# Shaping a minibinder against a DUF4440 domain-containing protein

Let's begin with the surface our binder covers. On this DUF4440 domain-containing protein, it is made of strands and their neighbouring loops, with a stretch of helix alongside. The binder is a helical miniprotein of 81 residues. Every structure and binding effect we will discuss is computed rather than measured.

Here is the target: MKKVLKLLLVFLILISTEAHTQTKSKEIMEADKIAIEKSQILAVTRQFTKLMIDRDITGLNKIVDLNFTLTHITGYVQSKEEWFSEIDKESMKYYSYEEVKTAVTIDGDKAIFTGQNLLDARIWGTRNNWRLQQTMNLEKRNGNWIILKSVASVF

And here is the starting binder: MSEKFREKLEKKFEKVLSKVKLSESAKSYYRNLAYNNLDQYPDLPNKEIVALIKQIVYLVYQQAGGKFDDKIDKELEELLN

Predicted structure:
Amino acid sequence: MKKVLKLLLVFLILISTEAHTQTKSKEIMEADKIAIEKSQILAVTRQFTKLMIDRDITGLNKIVDLNFTLTHITGYVQSKEEWFSEIDKESMKYYSYEEVKTAVTIDGDKAIFTGQNLLDARIWGTRNNWRLQQTMNLEKRNGNWIILKSVASVF
Amino acid sequence: MSEKFREKLEKKFEKVLSKVKLSESAKSYYRNLAYNNLDQYPDLPNKEIVALIKQIVYLVYQQAGGKFDDKIDKELEELLN
Repeated sequence: MKKVLKLLLVFLILISTEAHTQTKSKEIMEADKIAIEKSQILAVTRQFTKLMIDRDITGLNKIVDLNFTLTHITGYVQSKEEWFSEIDKESMKYYSYEEVKTAVTIDGDKAIFTGQNLLDARIWGTRNNWRLQQTMNLEKRNGNWIILKSVASVF
Repeated sequence: MSEKFREKLEKKFEKVLSKVKLSESAKSYYRNLAYNNLDQYPDLPNKEIVALIKQIVYLVYQQAGGKFDDKIDKELEELLN
């Protein structure tokens, strides 16, 4: 009688310990997944800025949505084709950037990136060191993060 | 920016709108775009807000089918002196 009760208590303790361990493993795996996805989003948004500076339209087209739009710091909205044309003819020319702050929020296959940069650019004849906040909407497609739009403002 | 500087900047922008061939609704759009920036960024240094307004002036000339006027560019820069 007492030996059976002791064995039952040990068994219940072992079951509880195993359930606790499984919960911690799942939490660690989920945190690792989120960290990897944040790193991927930071990489693609930094690639976007590098491709802008390099005037690499072909590279930009691979990482943005078919219907990508850019909202300029003035609030003017450009289609992808309009913006690529401005880059190609150098009426919008990007020289360098300094990253000040980044933030990423992930919700399933969707993400929001916010980046504050000091951007050296000549935009329609005016060259300045722009204090630019970029807010980007991203969507994960076939394992890759694609940029749906970019909205610029002054920070 | 000071109220006096803002008045000078608005006067230059209205001069641009008076010289271009655009509908009143198009002029209203660019006026709102310009003045919303002045309202949204009251603490921007004068150099920075002039740089923003120059970009909007560029957009005005682009829609009107004209060339960006170097005289207007110089006049806007002279406000900073």

Each variant is made from the running best and compared with it, beginning with this starting design. Replacements always refer to the binder.

## 1. Q55→N

With Q55→N in place, the binder is predicted to underperform the running best. Position 55, in the binder's third helix, keeps its amide but loses a methylene. Neither version settles into a reliable pose on the target, so we have no contacts to explain the difference. We keep Q55.

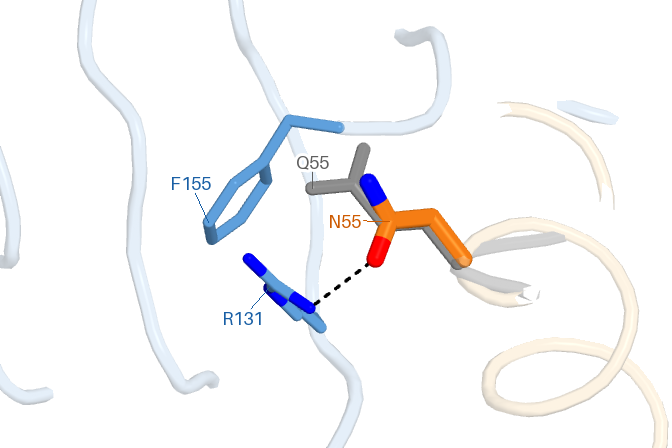
Q55→N near target R131 and F155, with the old binder laid onto the new pose, the old side chain in gray, the new one in orange and target residues in blue. Here and below, any dashes link polar atoms that lie close in one sampled model; the description keeps to bonds found in a majority of the models.

## 2. Y41→R

If Y41→R were made, binding would be expected to suffer. Here an aromatic residue in a binder loop becomes flexible and positively charged. Again, neither design can be placed on the target with confidence, so the cause stays open, and we stay with the starting design.

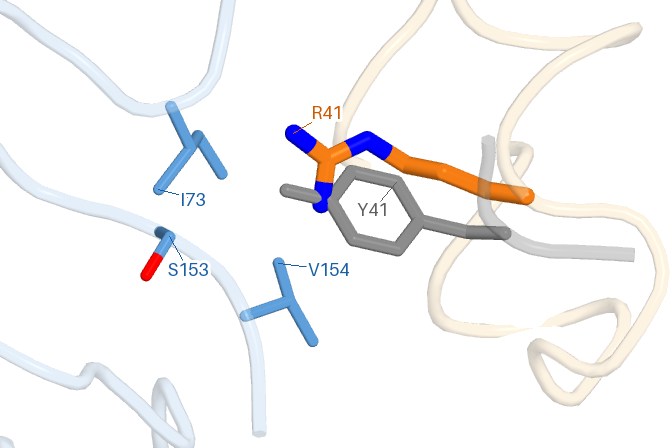
Y41→R beside target I73, S153 and V154.

## 3. Q55→L

The binder bearing Q55→L is predicted to engage the target far more tightly than the running best does. Now we have a well-defined pose, with the leucine nestled against target H72, T74, I123, W124 and W130.

Think about that neighbourhood, rich in aromatic rings and hydrocarbon. Burying glutamine there would cost its amide the hydrogen bonds it makes with water, whereas leucine fills similar space without that penalty. This probably gives the third helix an anchor. The variant becomes our running best.

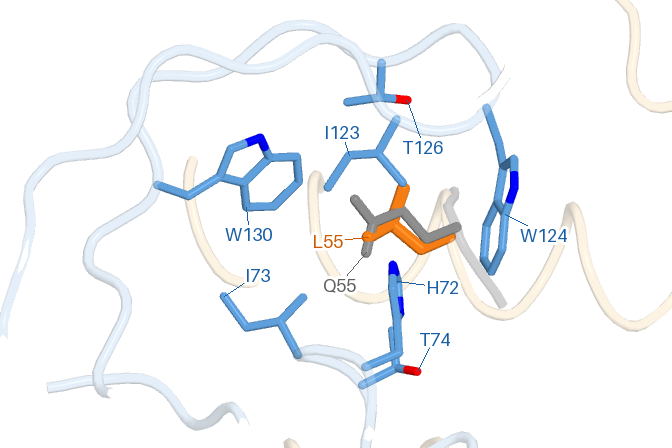
Q55→L among target H72, T74, I123, W124 and W130.

## 4. Y41→M + A51→L + Y58→W

With Y41→M + A51→L + Y58→W in place, predicted binding falls far below the running best. Beforehand, binder Y41 rests on target V154 and hydrogen-bonds to its backbone, while A51 and Y58, in the third helix, meet target W130 and W124 respectively. Afterwards, no dependable pose remains. Methionine lacks tyrosine's hydroxyl, and the other replacements add bulk, but we cannot separate their effects. We keep none.

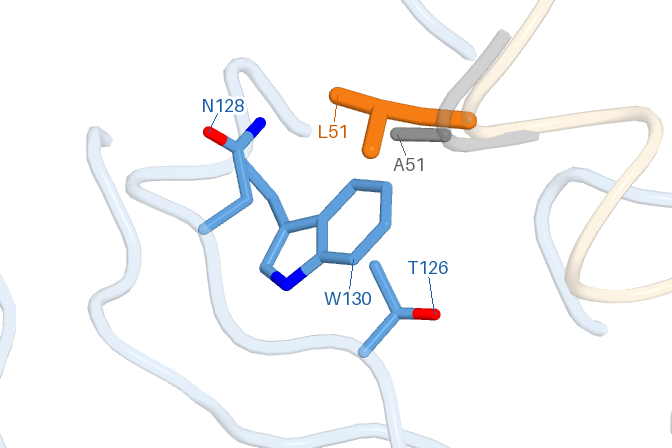
A51→L beside target T126, N128 and W130.

## 5. L33→A + A51→L + K54→L

If L33→A + A51→L + K54→L were made, we would expect severely compromised binding. In the running best, L33 in the second helix covers target G75, A51 touches target W130, and K54 lies against target T126. The variant has no clear placement. Glycine leaves its backbone exposed, and alanine may be too short to cover it, though either new leucine could also be responsible. The running best stands.

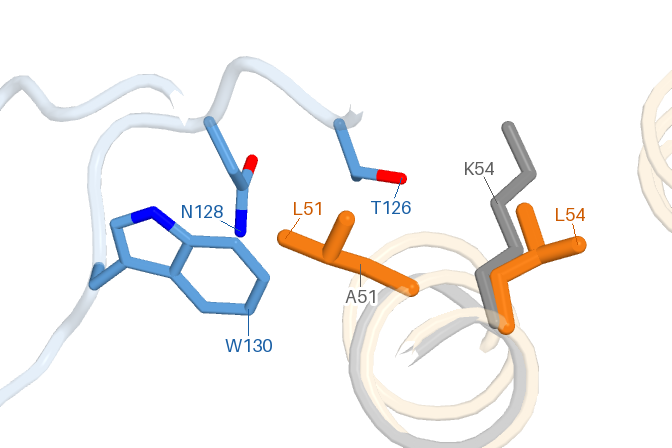
A51→L + K54→L near target T126, N128 and W130, with the variant laid onto the earlier pose.

## 6. A51→E + L55→P + L59→I

The binder bearing A51→E + L55→P + L59→I is modelled as holding the target far less tightly than the running best, and its pose becomes uncertain. All these replacements fall in the third helix. Proline removes the leucine anchor and interrupts helical hydrogen bonding, while glutamate brings charge to a position facing target W130. Binder L59, which lay against target Y76 and W124, changes its branching. Proline is a natural suspect, but we discard the set without knowing.

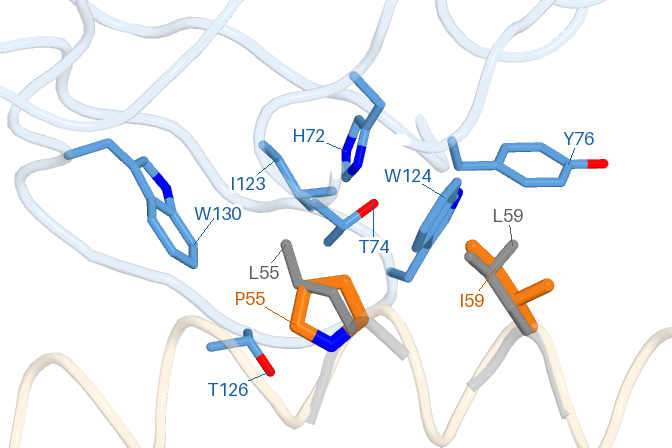
L55→P + L59→I near target Y76, I123, W124 and W130, with the variant superimposed on the earlier pose.

## 7. L44→R + L55→E + L59→W

With L44→R + L55→E + L59→W in place, the binder is predicted to trail the running best by a wide margin. It gives up the loop leucine touching target V154, puts a charge at the anchor, and enlarges the residue facing target Y76 and W124. No trustworthy pose emerges. Burying a carboxylate among tryptophans is costly, which may explain part of the loss. We leave this variant behind.

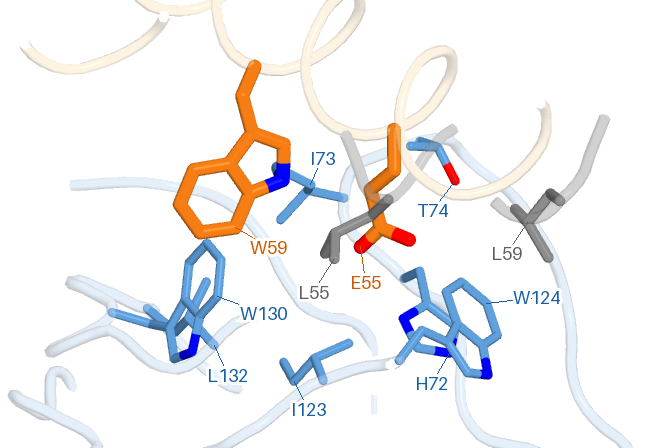
L55→E + L59→W with target H72, T74, I123, W124 and W130.

## 8. Y29→F + L44→F + L55→N

If Y29→F + L44→F + L55→N were made, predicted binding would drop sharply. Binder Y29, in the second helix against target Y76, loses its hydroxyl, and L44, against target V154, becomes aromatic. The pose is again unresolved. Notice that position 55 returns to an amide, as in the early designs that also lacked a clear pose. That is suggestive rather than decisive, and the running best is unchanged.

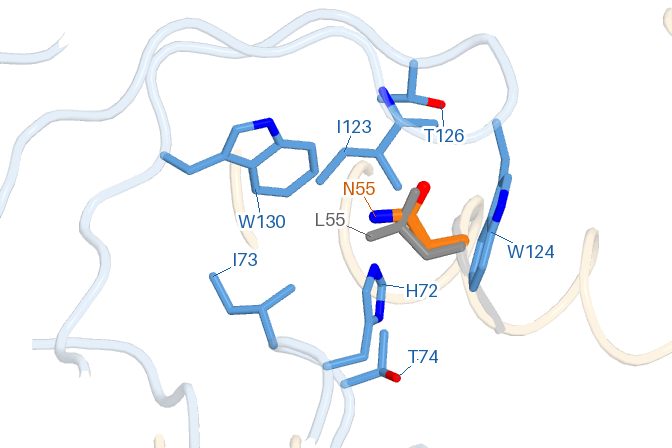
L55→N among target H72, T74, I123, W124 and W130, with the variant overlaid on the earlier pose.

## 9. N37→S + E48→K + A51→L

The binder bearing N37→S + E48→K + A51→L is expected to engage the target far more weakly than the running best. Before the change, binder N37 in the second helix hydrogen-bonds to the backbone of target T74, and binder E48 in the third bonds to target N128. Shortening one and reversing the other's charge could disrupt those bonds, but we have no reliable pose to check. A51→L again accompanies a large loss without being tested alone. Nothing carries forward.

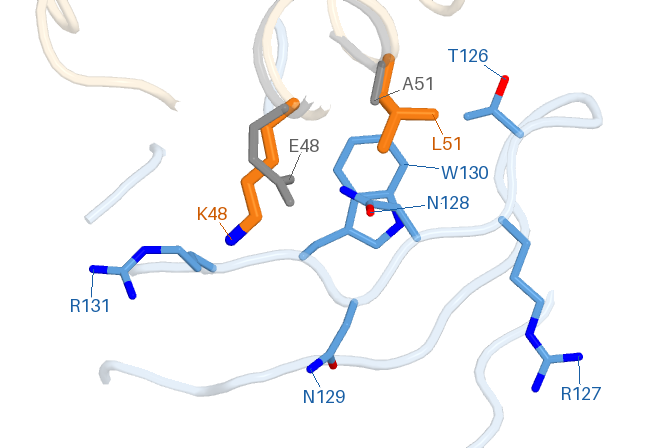
A51→L + E48→K near target T126, R127, N128 and W130, with the variant laid onto the earlier pose.

## 10. F68→I

With F68→I in place, the binder is predicted to roughly match the running best. This loop phenylalanine only grazes target W124, and isoleucine makes no lasting contact. Binder K54 also leaves target T126. Apparently neither contact contributes much, and we retain F68.

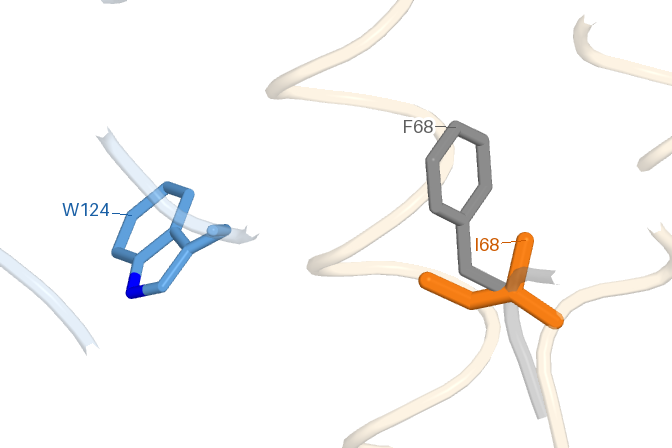
F68→I near target W124.

## 11. A51→K

If A51→K were made, binding would be expected to improve. Alanine reaches only target W130. Lysine keeps that contact, extends along target T126 and N128, and hydrogen-bonds to N128. Remember that lysine is a hydrocarbon chain with a polar tip, which seems to suit a spot where an aromatic ring adjoins polar groups. The gain comes despite binder L44 leaving target V154 and binder K54 leaving target T126. We carry K51 forward alongside L55.

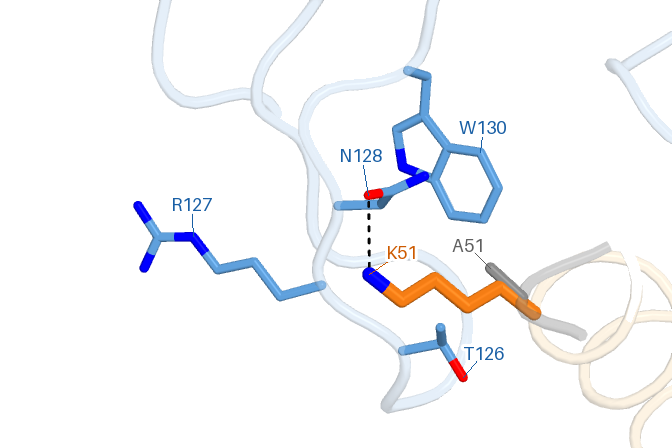
A51→K beside target T126, R127, N128 and W130.

## 12. E48→D + L52→I + L55→M

The binder bearing E48→D + L52→I + L55→M is predicted to grip the target more tightly than the running best does. These are conservative changes along the third helix. D48 preserves the hydrogen bond to target N128 with a shorter side chain. I52 stays on target W130 while trading target I73 for T74. M55 keeps leucine's partners and adds target T126.

Elsewhere, binder L33 picks up target T74, and binder K51 gains a hydrogen bond to the backbone of target R127. This looks like a closer overall fit, with no single replacement earning the credit. We adopt all three.

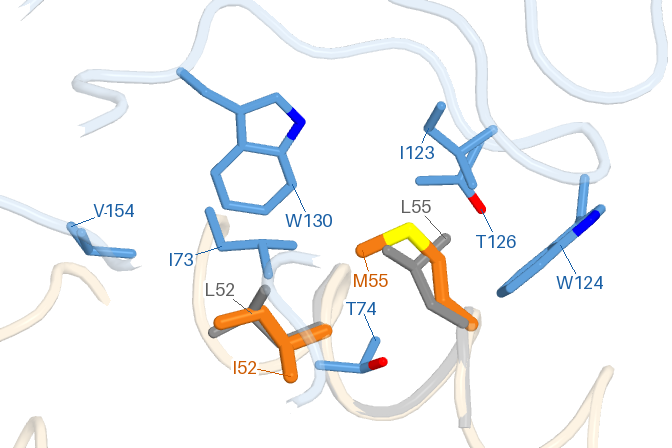
L55→M + L52→I among target I73, T74, I123, W124, T126 and W130.

## 13. Q40→K + Y58→F + Q62→K

With Q40→K + Y58→F + Q62→K in place, the binder is predicted to outbind the running best. In the third helix, Q62 only brushes target E86, whereas K62 forms a salt bridge with it, albeit near the like charge of target K89. F58 still lies against target W124 without the hydroxyl. In the second helix, position 40 goes from no steady contact to a glancing one with target S153. The salt bridge is a plausible explanation, though it isn't isolated. The whole set joins the running best.

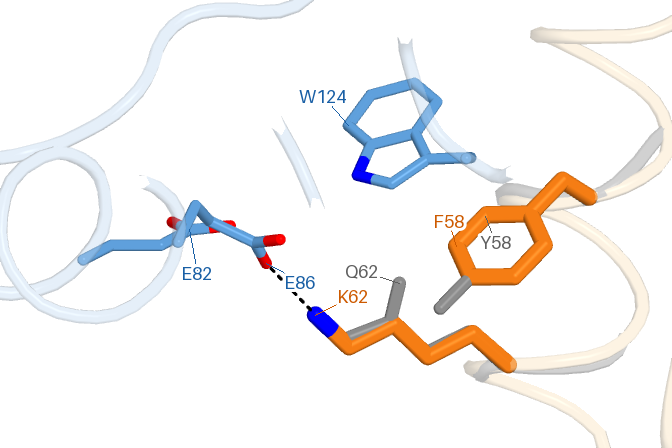
Q62→K + Y58→F with target E82, E86 and W124.

## 14. K51→W

If K51→W were made, modelled binding would be compromised. Tryptophan still covers target T126, N128 and W130, but lysine's hydrogen bonds to target N128 and the R127 backbone disappear. Binder D48 loses its bond to N128 too. We can infer that packing alone does not make up for this polar network, so K51 stays.

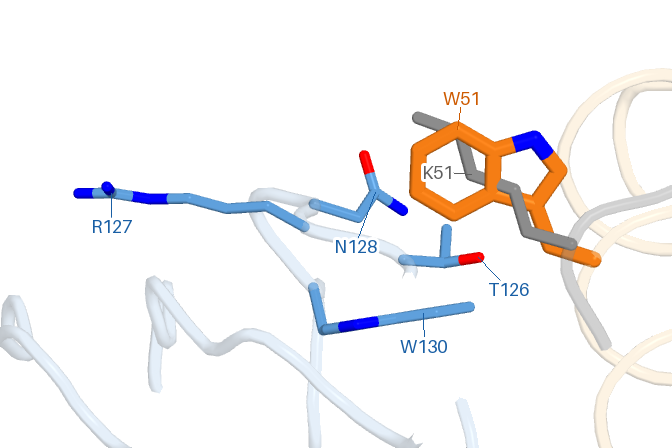
K51→W beside target T126, R127, N128 and W130.

## 15. F58→W

The binder bearing F58→W is computed to engage the target about as tightly as the running best does. Either ring sits against target W124, so the larger one seems to offer little extra. Binder K62 gains a salt bridge with target E82, which reminds us that an added contact need not bring a net benefit. We keep F58.

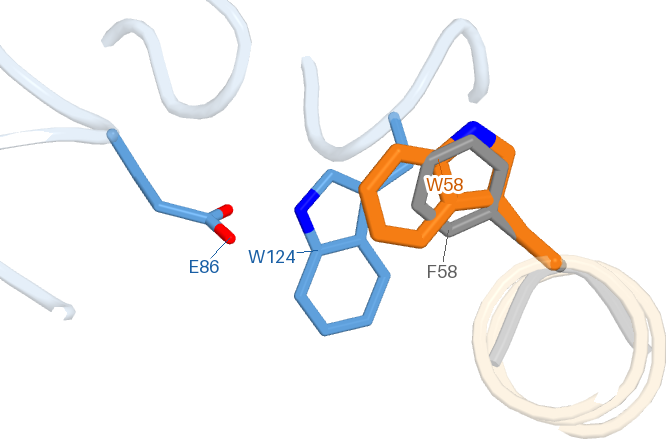
F58→W near target E86 and W124.

## 16. L33→Y + Y41→L + D48→T

With L33→Y + Y41→L + D48→T in place, the binder is predicted to fall far short of the running best. Yet Y33 adds contact with target Y76 and a hydrogen bond to the backbone of target G75. Binder I52 and M55 reach target I73, and binder K62 pairs with target E82.

So what is lost? L41 still touches target V154 but cannot make tyrosine's hydrogen bond. T48 merely skims target N128 and W130, giving up the bond to N128, and binder M55 leaves target H72. Those losses may outweigh the gains. We set the variant aside.

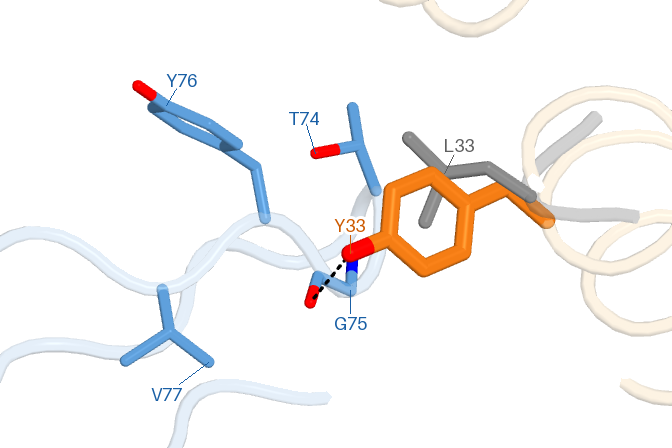
L33→Y beside target T74, G75, Y76 and V77.

## 17. L33→H + D48→N + I56→S

If L33→H + D48→N + I56→S were made, we would expect much weaker binding. H33 keeps target G75 but loses T74. Binder I56, in the third helix, also rests on that threonine, which serine hardly reaches. N48 loses its charge but still bonds to target N128.

New contacts, from binder N37 to the target's I73 backbone, L59 to target T74 and K62 to target E82, do not compensate. Poorer hydrophobic cover around T74 may contribute. The running best holds.

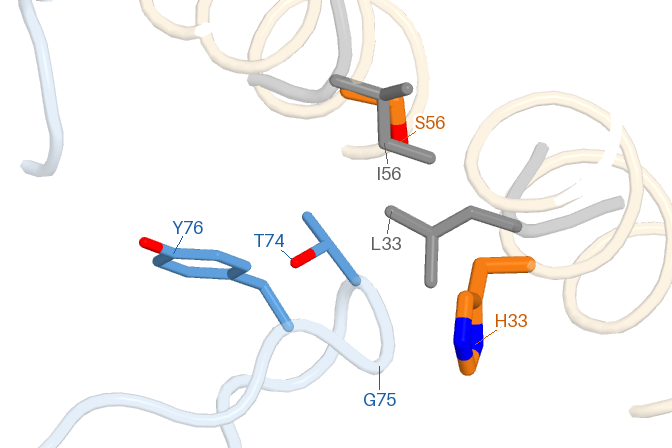
L33→H + I56→S near target T74, G75 and Y76.

## 18. K40→H + L44→I + I56→Q

The binder bearing K40→H + L44→I + I56→Q is predicted to engage the target less tightly than the running best. H40 loses the faint contact with target S153, while I44 stays on target V154. Q56 still touches target T74 and now hydrogen-bonds to its backbone. Meanwhile, binder N37 shifts its bond from that backbone to target I73 and leans against T74, and binder M55 gains contact with I73. Glutamine may simply displace an existing bond while burying a polar group, but the contacts don't settle this. We keep none of it.

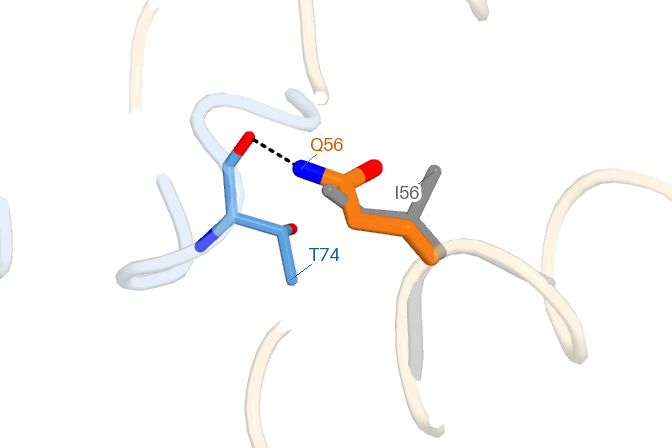
I56→Q beside target T74.

## What this target wants

Our overall best is variant 13, predicted to bind far better than the start. It carries Q40→K + E48→D + A51→K + L52→I + Q55→M + Y58→F + Q62→K.

Its sequence is: MSEKFREKLEKKFEKVLSKVKLSESAKSYYRNLAYNNLDKYPDLPNKDIVKIIKMIVFLVYKQAGGKFDDKIDKELEELLN

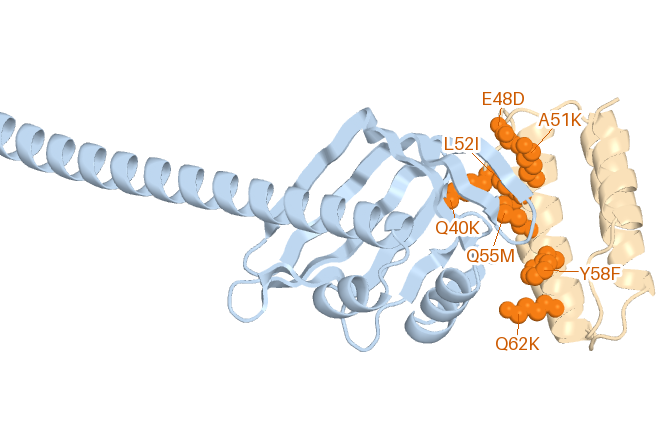
The final complex, with the target in pale blue, the binder in pale orange and side chains that differ from the start as orange spheres.

Above all, the predictions favor a hydrophobic anchor at binder position 55, leucine or methionine, against target H72, T74, I123, W124 and W130. Around it, the best design places nonpolar L33, I52 and I56 on target T74, and L59 on target Y76 and W124. Binder position 58 accepts phenylalanine or tryptophan against W124.

Around that core, the predictions favor polar groups that reach their partners. The clearest case is binder K51, bonding to target N128 and the R127 backbone. Evidence from combined replacements also supports an acid at 48 for target N128, N37 for the target's T74 backbone, Y41 for its V154 backbone with L44 packed alongside, and lysine at 62 for target E86.

They argue against polar residues or proline at 55, polar replacements at 33 and 56, and trading the hydrogen bonds at 51 for bulk. Of these warnings, only those about amides at 55 and tryptophan at 51 rest on single replacements, so hold the others more loosely.